# Tuning a minibinder against a peroxiredoxin

The target is a peroxiredoxin from Chloroflexota.

Target sequence: MSAEVGQSAPELTAINNERQPVTLADLKGKTTVLVFFPGAFTGGCQEEACTFRDALAEYNDLGAQVYGVSVDSFFAQDAFIGANDLNFPFLSDYSRKTIEDYGIAVNDFAGMPGYTTSTRAVFVIDSEGTLRYKVAVAPTEQPDFDEIKNAVSQIK

Starting binder sequence: GLDYNSEPPTPEGFRRLWARYLEEQERRVGRPLTDEEVTDFLYEFMMRLRRNNPELARVFEKNFV

The predicted pose of the binder on its target:
Amino acid sequence: MSAEVGQSAPELTAINNERQPVTLADLKGKTTVLVFFPGAFTGGCQEEACTFRDALAEYNDLGAQVYGVSVDSFFAQDAFIGANDLNFPFLSDYSRKTIEDYGIAVNDFAGMPGYTTSTRAVFVIDSEGTLRYKVAVAPTEQPDFDEIKNAVSQIK
Amino acid sequence: GLDYNSEPPTPEGFRRLWARYLEEQERRVGRPLTDEEVTDFLYEFMMRLRRNNPELARVFEKNFV
């Protein structure tokens, strides 16, 4: 099942930095912005994460919570968070199940044998678990951040 | 081990070095690597690459994502 706007978002199968499973049900009750990163220690991922960091108060004022999602272990994510002074949580899709369910998995990423990760993508899911917005861009590109904020602002 | 300075600072050089690093880890493990292991090995590879050949590490950081 693909991730289709207007339908229930695919299940989230990820682990937080306390090694606890996090599911979509755990996130219901608030608008959720899932920010998928190809890899935590790359320049484009750093730029995107810092952009969300700098805008986090705006998302929170709109009633939204932001989660970074990558296939990195939570140890690597914690190091990335610390290195960039990030102020929002990350979820580890170490198993790759979430990126497969969301339809954004890429094998042999960037010509790197054996490395499966996600393309760069952002999903906005409302408080009841309905997918309201999605964007996927090439790994070397950035999403339109104003478009994302606008999508979040339109959710009650 | 691996000579982290054996490749030019290009995307192709990075891919070749990564491929050799991964082959080396697979030989040591003695079985095909899981996705989880590849992720952990990429983290270790990048840590070592940044220390030993920062120019090539920047190729990955700037040109791949």

The structures and binding effects described here all come from computation, and none has been measured.

1. What happens with L42V in the binder's second helix and E61N in its third? The pair scores about level with the starting design, which remains the current lead. Valine is shorter than leucine but still rests against target M112 and Y115. N61 trades a backbone-to-backbone hydrogen bond with target G43 for a side-chain bond to that backbone, and also touches target T42. The same target residues stay engaged, which may be why little changes.

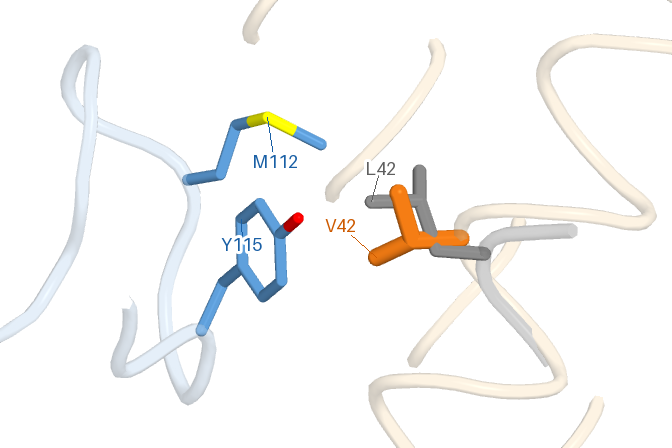
L42V beside target M112 and Y115, with the old side chain in gray, the new one in orange and target residues in blue. Here and below, any dashes link polar atoms that lie close in one sampled model; the text follows the consensus of the predictions, so the two can differ.

2. How does L42V do when paired with T39S, also in the second helix? This version scores above the start, and both mutations enter the current lead. Serine gives up threonine's methyl group and its contact with target D72. It keeps the hydrogen bond to target R96 and the contact with target Y94, and adds a bond to the backbone of target V71. V42 now reaches target F41 as well as M112 and Y115. Smaller side chains may let the helix settle more snugly, though neither mutation is tested alone.

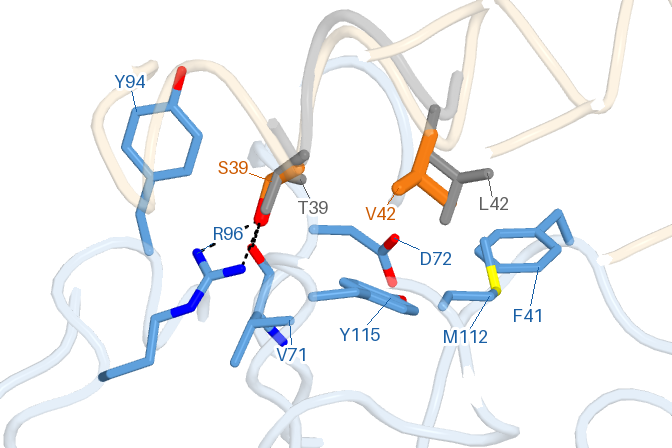
T39S and L42V among target F41, V71, D72, Y94, R96, M112 and Y115.

3. What about R15K in the first helix together with E36Q in the second? The combination is computed to be unfavorable. Lysine keeps arginine's charge and its contact with target G111, but drops the hydrogen bond to the backbone of target A110. Q36 retains glutamate's contacts with target Y94 and adds a bond to that residue's backbone. The missing A110 bond is a plausible cost, but the two effects cannot be separated.

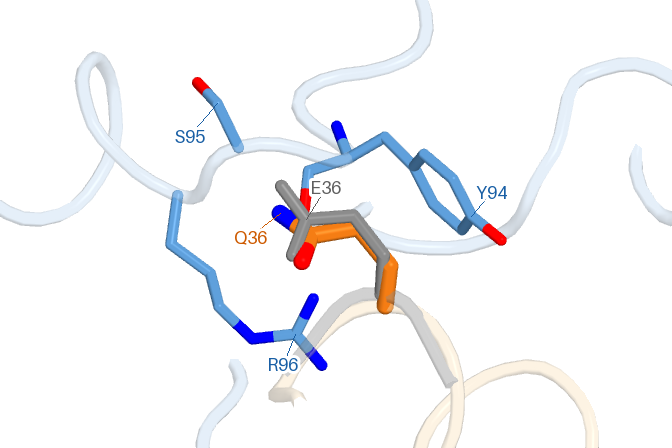
E36Q next to target Y94, S95 and R96.

4. How does D35P, early in the second helix, compare? It scores below the current lead. Proline preserves both the backbone hydrogen bond and the close contact that aspartate has with target R96. One turn along, however, binder S39 loses its bond to target V71 and its contact with target Y94. The rigid ring may shift how this end of the helix sits.

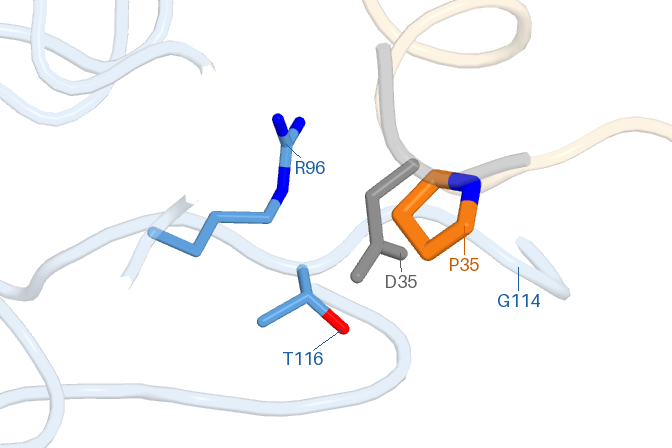
D35P with target R96, G114 and T116.

5. What does V42K do in the middle of the second helix? It scores far below the current lead, and the complex can no longer be modelled with confidence. That leaves no new contacts to interpret. Valine lies among target F41, M112 and Y115, so the likely problem is the cost of burying a charge in a largely nonpolar pocket.

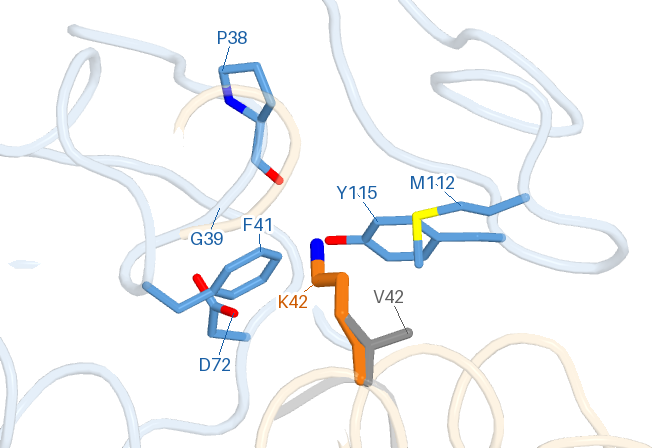
V42K laid onto the earlier design's pose, near target F41, D72, M112 and Y115.

6. How do A57Y and K62E, both in the third helix, fare? Together they are computed to be favorable, and both join the current lead. Neither original residue has a steady contact with the target. Y57 now hydrogen-bonds to the backbone of target F41, while binder R50 loses its own bond there, and E62 only grazes target T140. Nearby, binder Y43 gains contact with target F41 and binder M46 with target M112, while binder F60 exchanges target M112 for A110. The tyrosine offers the more visible explanation, but the charge reversal could contribute too.

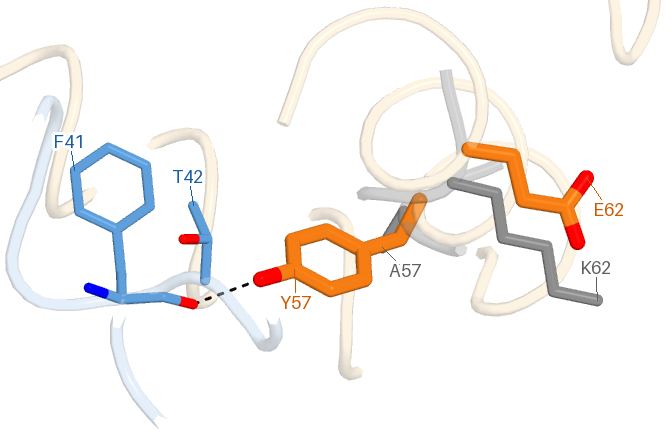
A57Y and K62E, shown with target F41 and T42.

7. What comes of R15Q on its own? It scores above the current lead and is carried forward. Like arginine, glutamine hydrogen-bonds to the backbone of target A110 and lies against target G111, so the contacts alone do not explain the gain. One possibility is that a shorter, neutral donor makes the same bond with less flexibility to give up and no charge to strip of water.

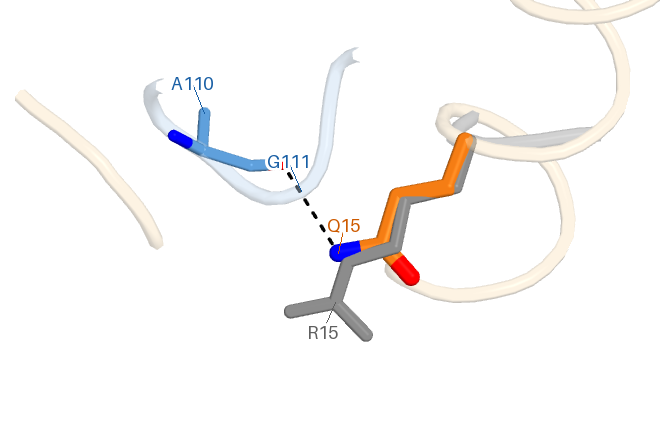
R15Q beside target A110 and G111.

8. What if the second helix takes V42L, restoring the original leucine, along with R50W? The result scores below the current lead. Leucine meets the same target residues as valine: F41, M112 and Y115. R50 only brushes target F41 by now, and tryptophan finds no steady partner in its place. Binder M46 also loses contact with target M112. Leucine may crowd its neighbor, or the large ring may be poorly placed, and this step cannot distinguish the two.

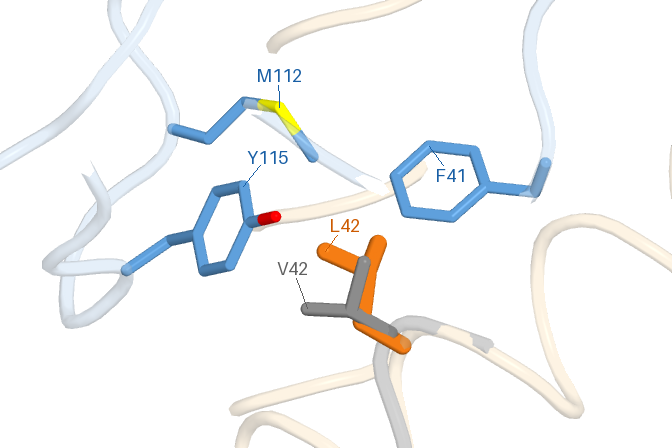
V42L among target F41, M112 and Y115.

9. How does W18F, an aromatic swap in the first helix, turn out? It is computed to be unfavorable. Tryptophan leans on target M112 and donates a hydrogen bond to the backbone of target P113. Phenylalanine touches both residues but has no ring NH to make that bond, and binder L22 also slips off target P113. This site seems to reward a ring that can both pack and donate.

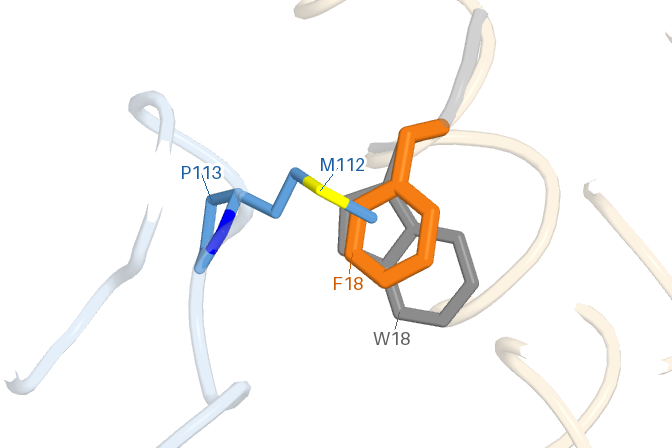
W18F against target M112 and P113.

10. What is the effect of L22V in the first helix with E61K in the third? The current lead scores above this pair. Leucine sits against target P113, which the shorter valine scarcely reaches. E61 hydrogen-bonds to the backbone of target G43, whereas lysine makes only a glancing contact there. Binder Y43 loses touch with target F41 as well. Either mutation could account for the drop.

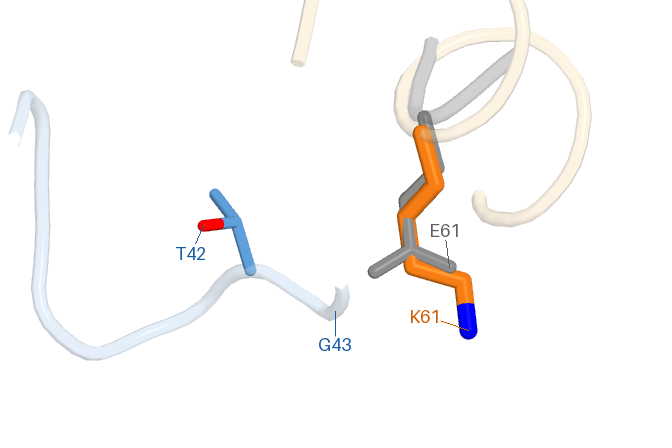
E61K near target T42 and G43.

11. Where does D35P land when combined with V65T at the binder's C-terminus? It lands below the current lead in score. Threonine is shaped like valine, and its hydroxyl group allows new hydrogen bonds to target T42 and R120, but valine's contact with target F109 disappears. P35 keeps its contacts with target R96, while binder S39 again lets go of target V71 and Y94. Since D35P was unfavorable alone in step 4, threonine's own effect remains uncertain.

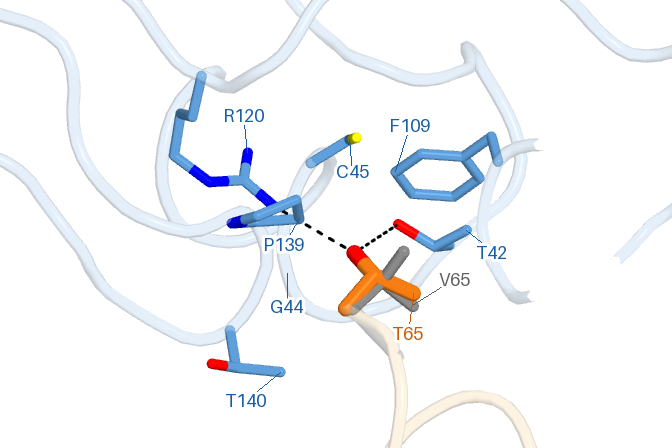
V65T with target T42, F109, R120 and their neighbors.

12. What about E36N in the second helix and V65M at the terminus? This pairing is computed to be strongly unfavorable. Methionine keeps valine's contacts with target T42 and F109, extends to target P38, G39, F41 and C45, and bonds through its backbone to target R120. N36 gains a hydrogen bond to target R96 but loses the backbone bond to target Y94, and binder S39 and D40 both stop resting against Y94. The broader contact at the terminus may come at the expense of the second helix's seating.

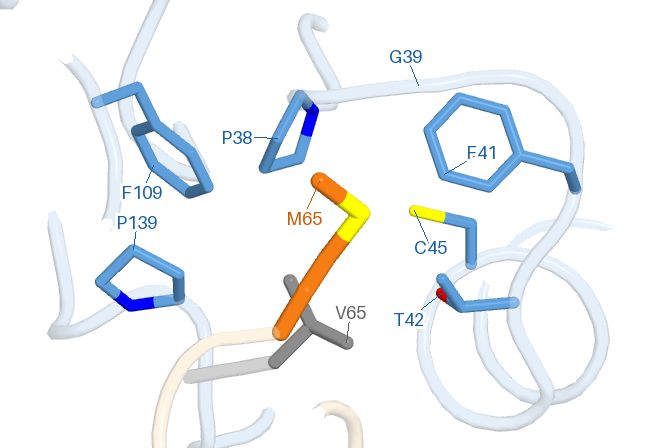
V65M among target P38, G39, F41, T42, C45, F109 and P139.

13. How do S39D and M46L, both in the second helix, compare? They score far below the current lead. Aspartate forms a salt bridge with target R96 but lacks serine's bond to the backbone of target V71, and its charge may sit uneasily near target D72. Leucine keeps no steady contact where methionine reaches target F41 and M112. Binder W18 and L22 lose their links to target P113, and binder D35 its bond to target R96, suggesting a wider disturbance that the salt bridge does not offset.

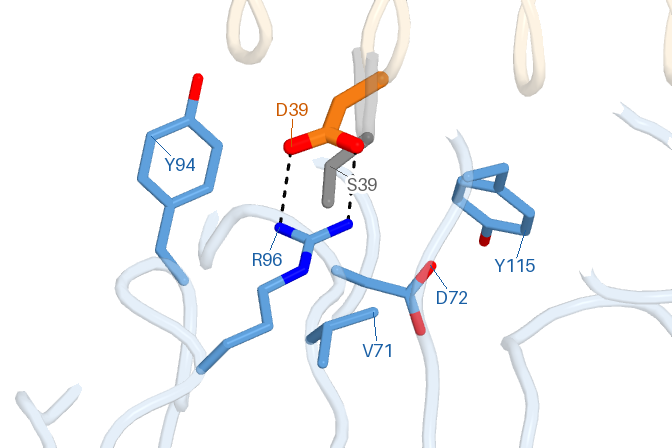
S39D with target V71, D72, Y94, R96 and Y115.

14. What does F60W do in the third helix? The computed effect is strongly unfavorable. Tryptophan keeps phenylalanine's contacts with target F41, T42 and A110, adds target M112, and hydrogen-bonds to the A110 backbone. Meanwhile, binder Q15 loses its own bond to that backbone, binder L22 leaves target P113, and binder Y43 leaves target F41. The larger ring appears to gain its contacts by displacing other parts of the binder.

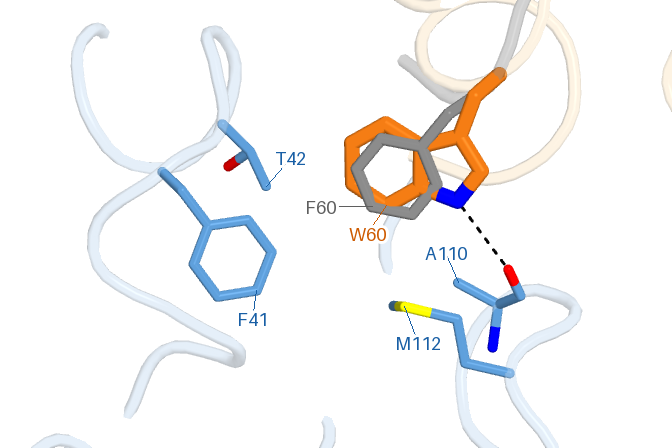
F60W among target F41, T42, A110 and M112.

15. How does the binder respond to E36F in the second helix plus F64N in the third? Its score falls far below the current lead's. F36 spreads across target S73, F75 and Y94 but loses the backbone hydrogen bond to Y94. N64 still touches target A110, though with a small polar group in place of a broad nonpolar ring. Binder W18 and L22 also lose their links to target P113. Either substitution might unsettle the overall fit.

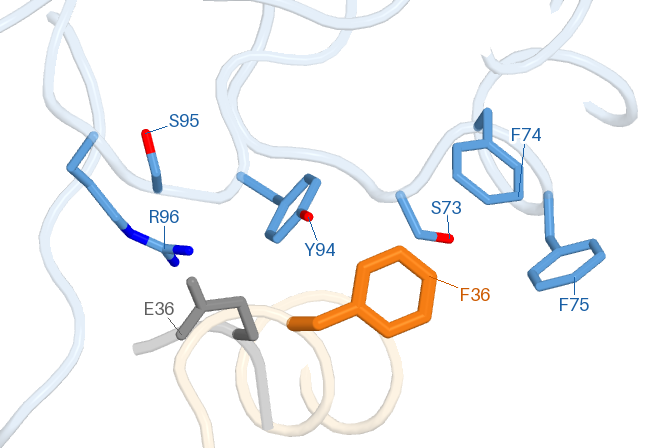
E36F beside target S73, F75, Y94 and nearby residues.

16. What about E36M alone? It is computed to be roughly neutral, and the current lead keeps its glutamate. Methionine preserves the backbone hydrogen bond and the contact with target Y94, and also touches target S95. The negative charge therefore looks dispensable here. Keeping the backbone in place may matter more, although that bond did not save the pair in step 3.

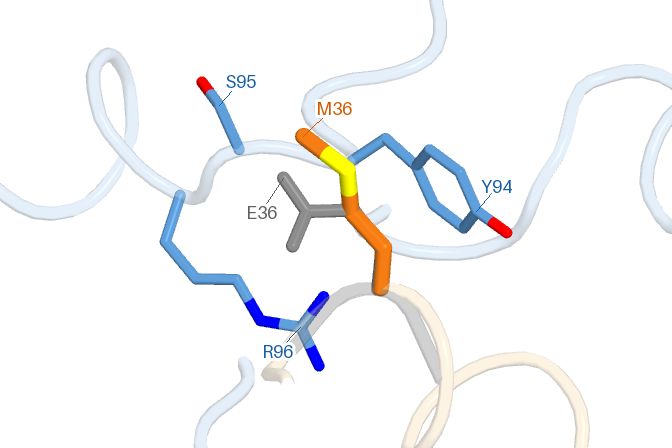
M36 replacing E36 beside target Y94, S95 and R96.

17. What follows from Q15E in the first helix and D35E in the second? The pair scores far below the current lead. E15 still touches target G111, but a charged glutamate cannot donate glutamine's hydrogen bond to the backbone of target A110. E35 keeps its contacts with target R96 and adds a bond to target T116, yet brings its negative charge close to target E100. The lost bond and the repulsion are both plausible costs.

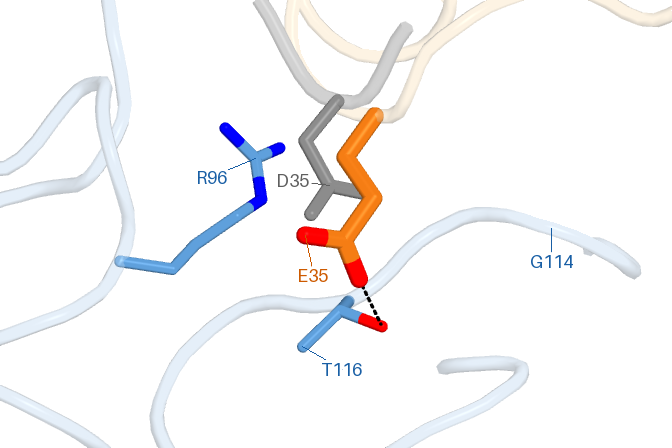
D35E with target R96, G114 and T116.

18. How does L22Q fare in the first helix? It is computed to be strongly unfavorable. Glutamine replaces leucine's nonpolar contact with target P113 with a hydrogen bond to that residue's backbone. Binder W18 loses its own bond there, and binder V42 loses contact with target F41. The new amide seems to compete with the tryptophan while leaving the proline ring less covered.

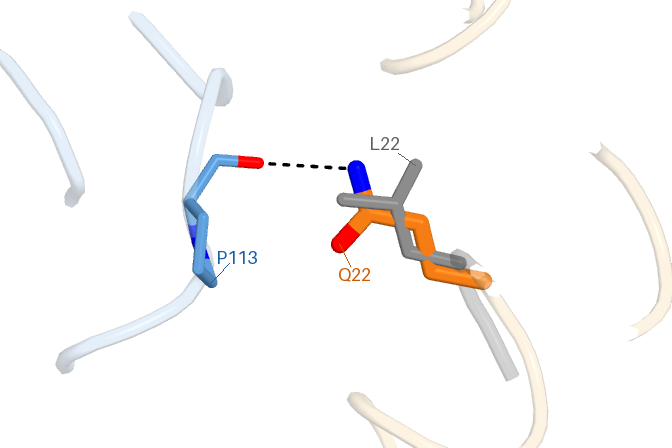
L22Q next to target P113.

19. What does F64I do in the third helix? It scores below the current lead. Isoleucine touches target A110 just as phenylalanine does, so the contacts offer no clear explanation. A flat ring may cover this surface better, or support the binder's own helix better, than a beta-branched side chain.

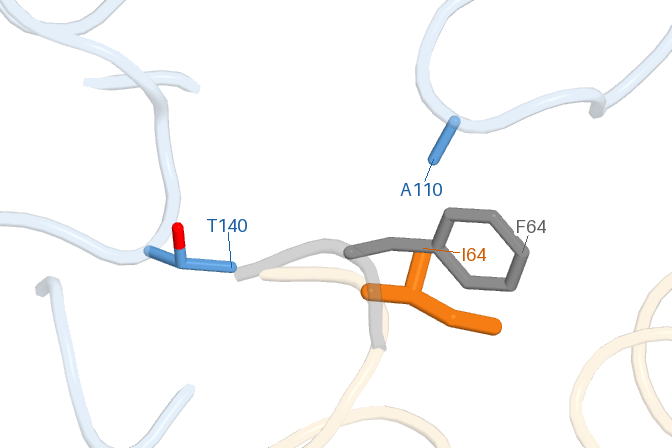
F64I with target A110 and T140.

The best design overall is the one reached in step 7. It carries R15Q, T39S, L42V, A57Y and K62E, scores far above the start, and has a confidently predicted interface.

Final binder sequence: GLDYNSEPPTPEGFQRLWARYLEEQERRVGRPLTDEEVSDFVYEFMMRLRRNNPELYRVFEENFV

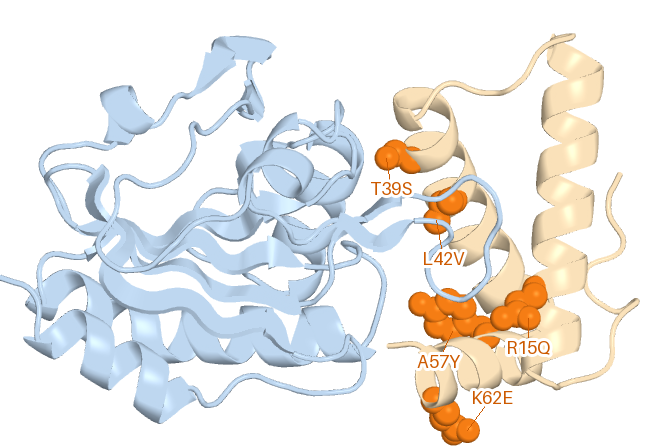
The whole final complex, with the target in pale blue, the binder in pale orange and the side chains that differ from the start as orange spheres.

For this target, the predictions favor a closely fitted nonpolar center. Binder F14, V38, V42, Y43, M46 and M47 together cover target F41, M112 and Y115, while binder L22 covers target P113. Phenylalanine is preferred at binder positions 60 and 64, beside target A110.

Around that center, the predictions favor uncharged hydrogen-bond donors facing the target's backbone: binder Q15 to A110, W18 to P113, S39 to V71 and Y57 to F41. The support for S39 and Y57, as for V42, comes from paired mutations. Binder D35, E36 and D40 hold the second helix against target R96 and Y94, with methionine tolerated at 36.

The changes to avoid, on these predictions, are lysine at binder position 42, glutamine at 22, proline at 35, extra bulk at 60 and loss of the donor at 18. Acidic residues at 15 and 39 are suspect, though each was tried only in a pair. A new contact deserves caution whenever it displaces those the binder already makes.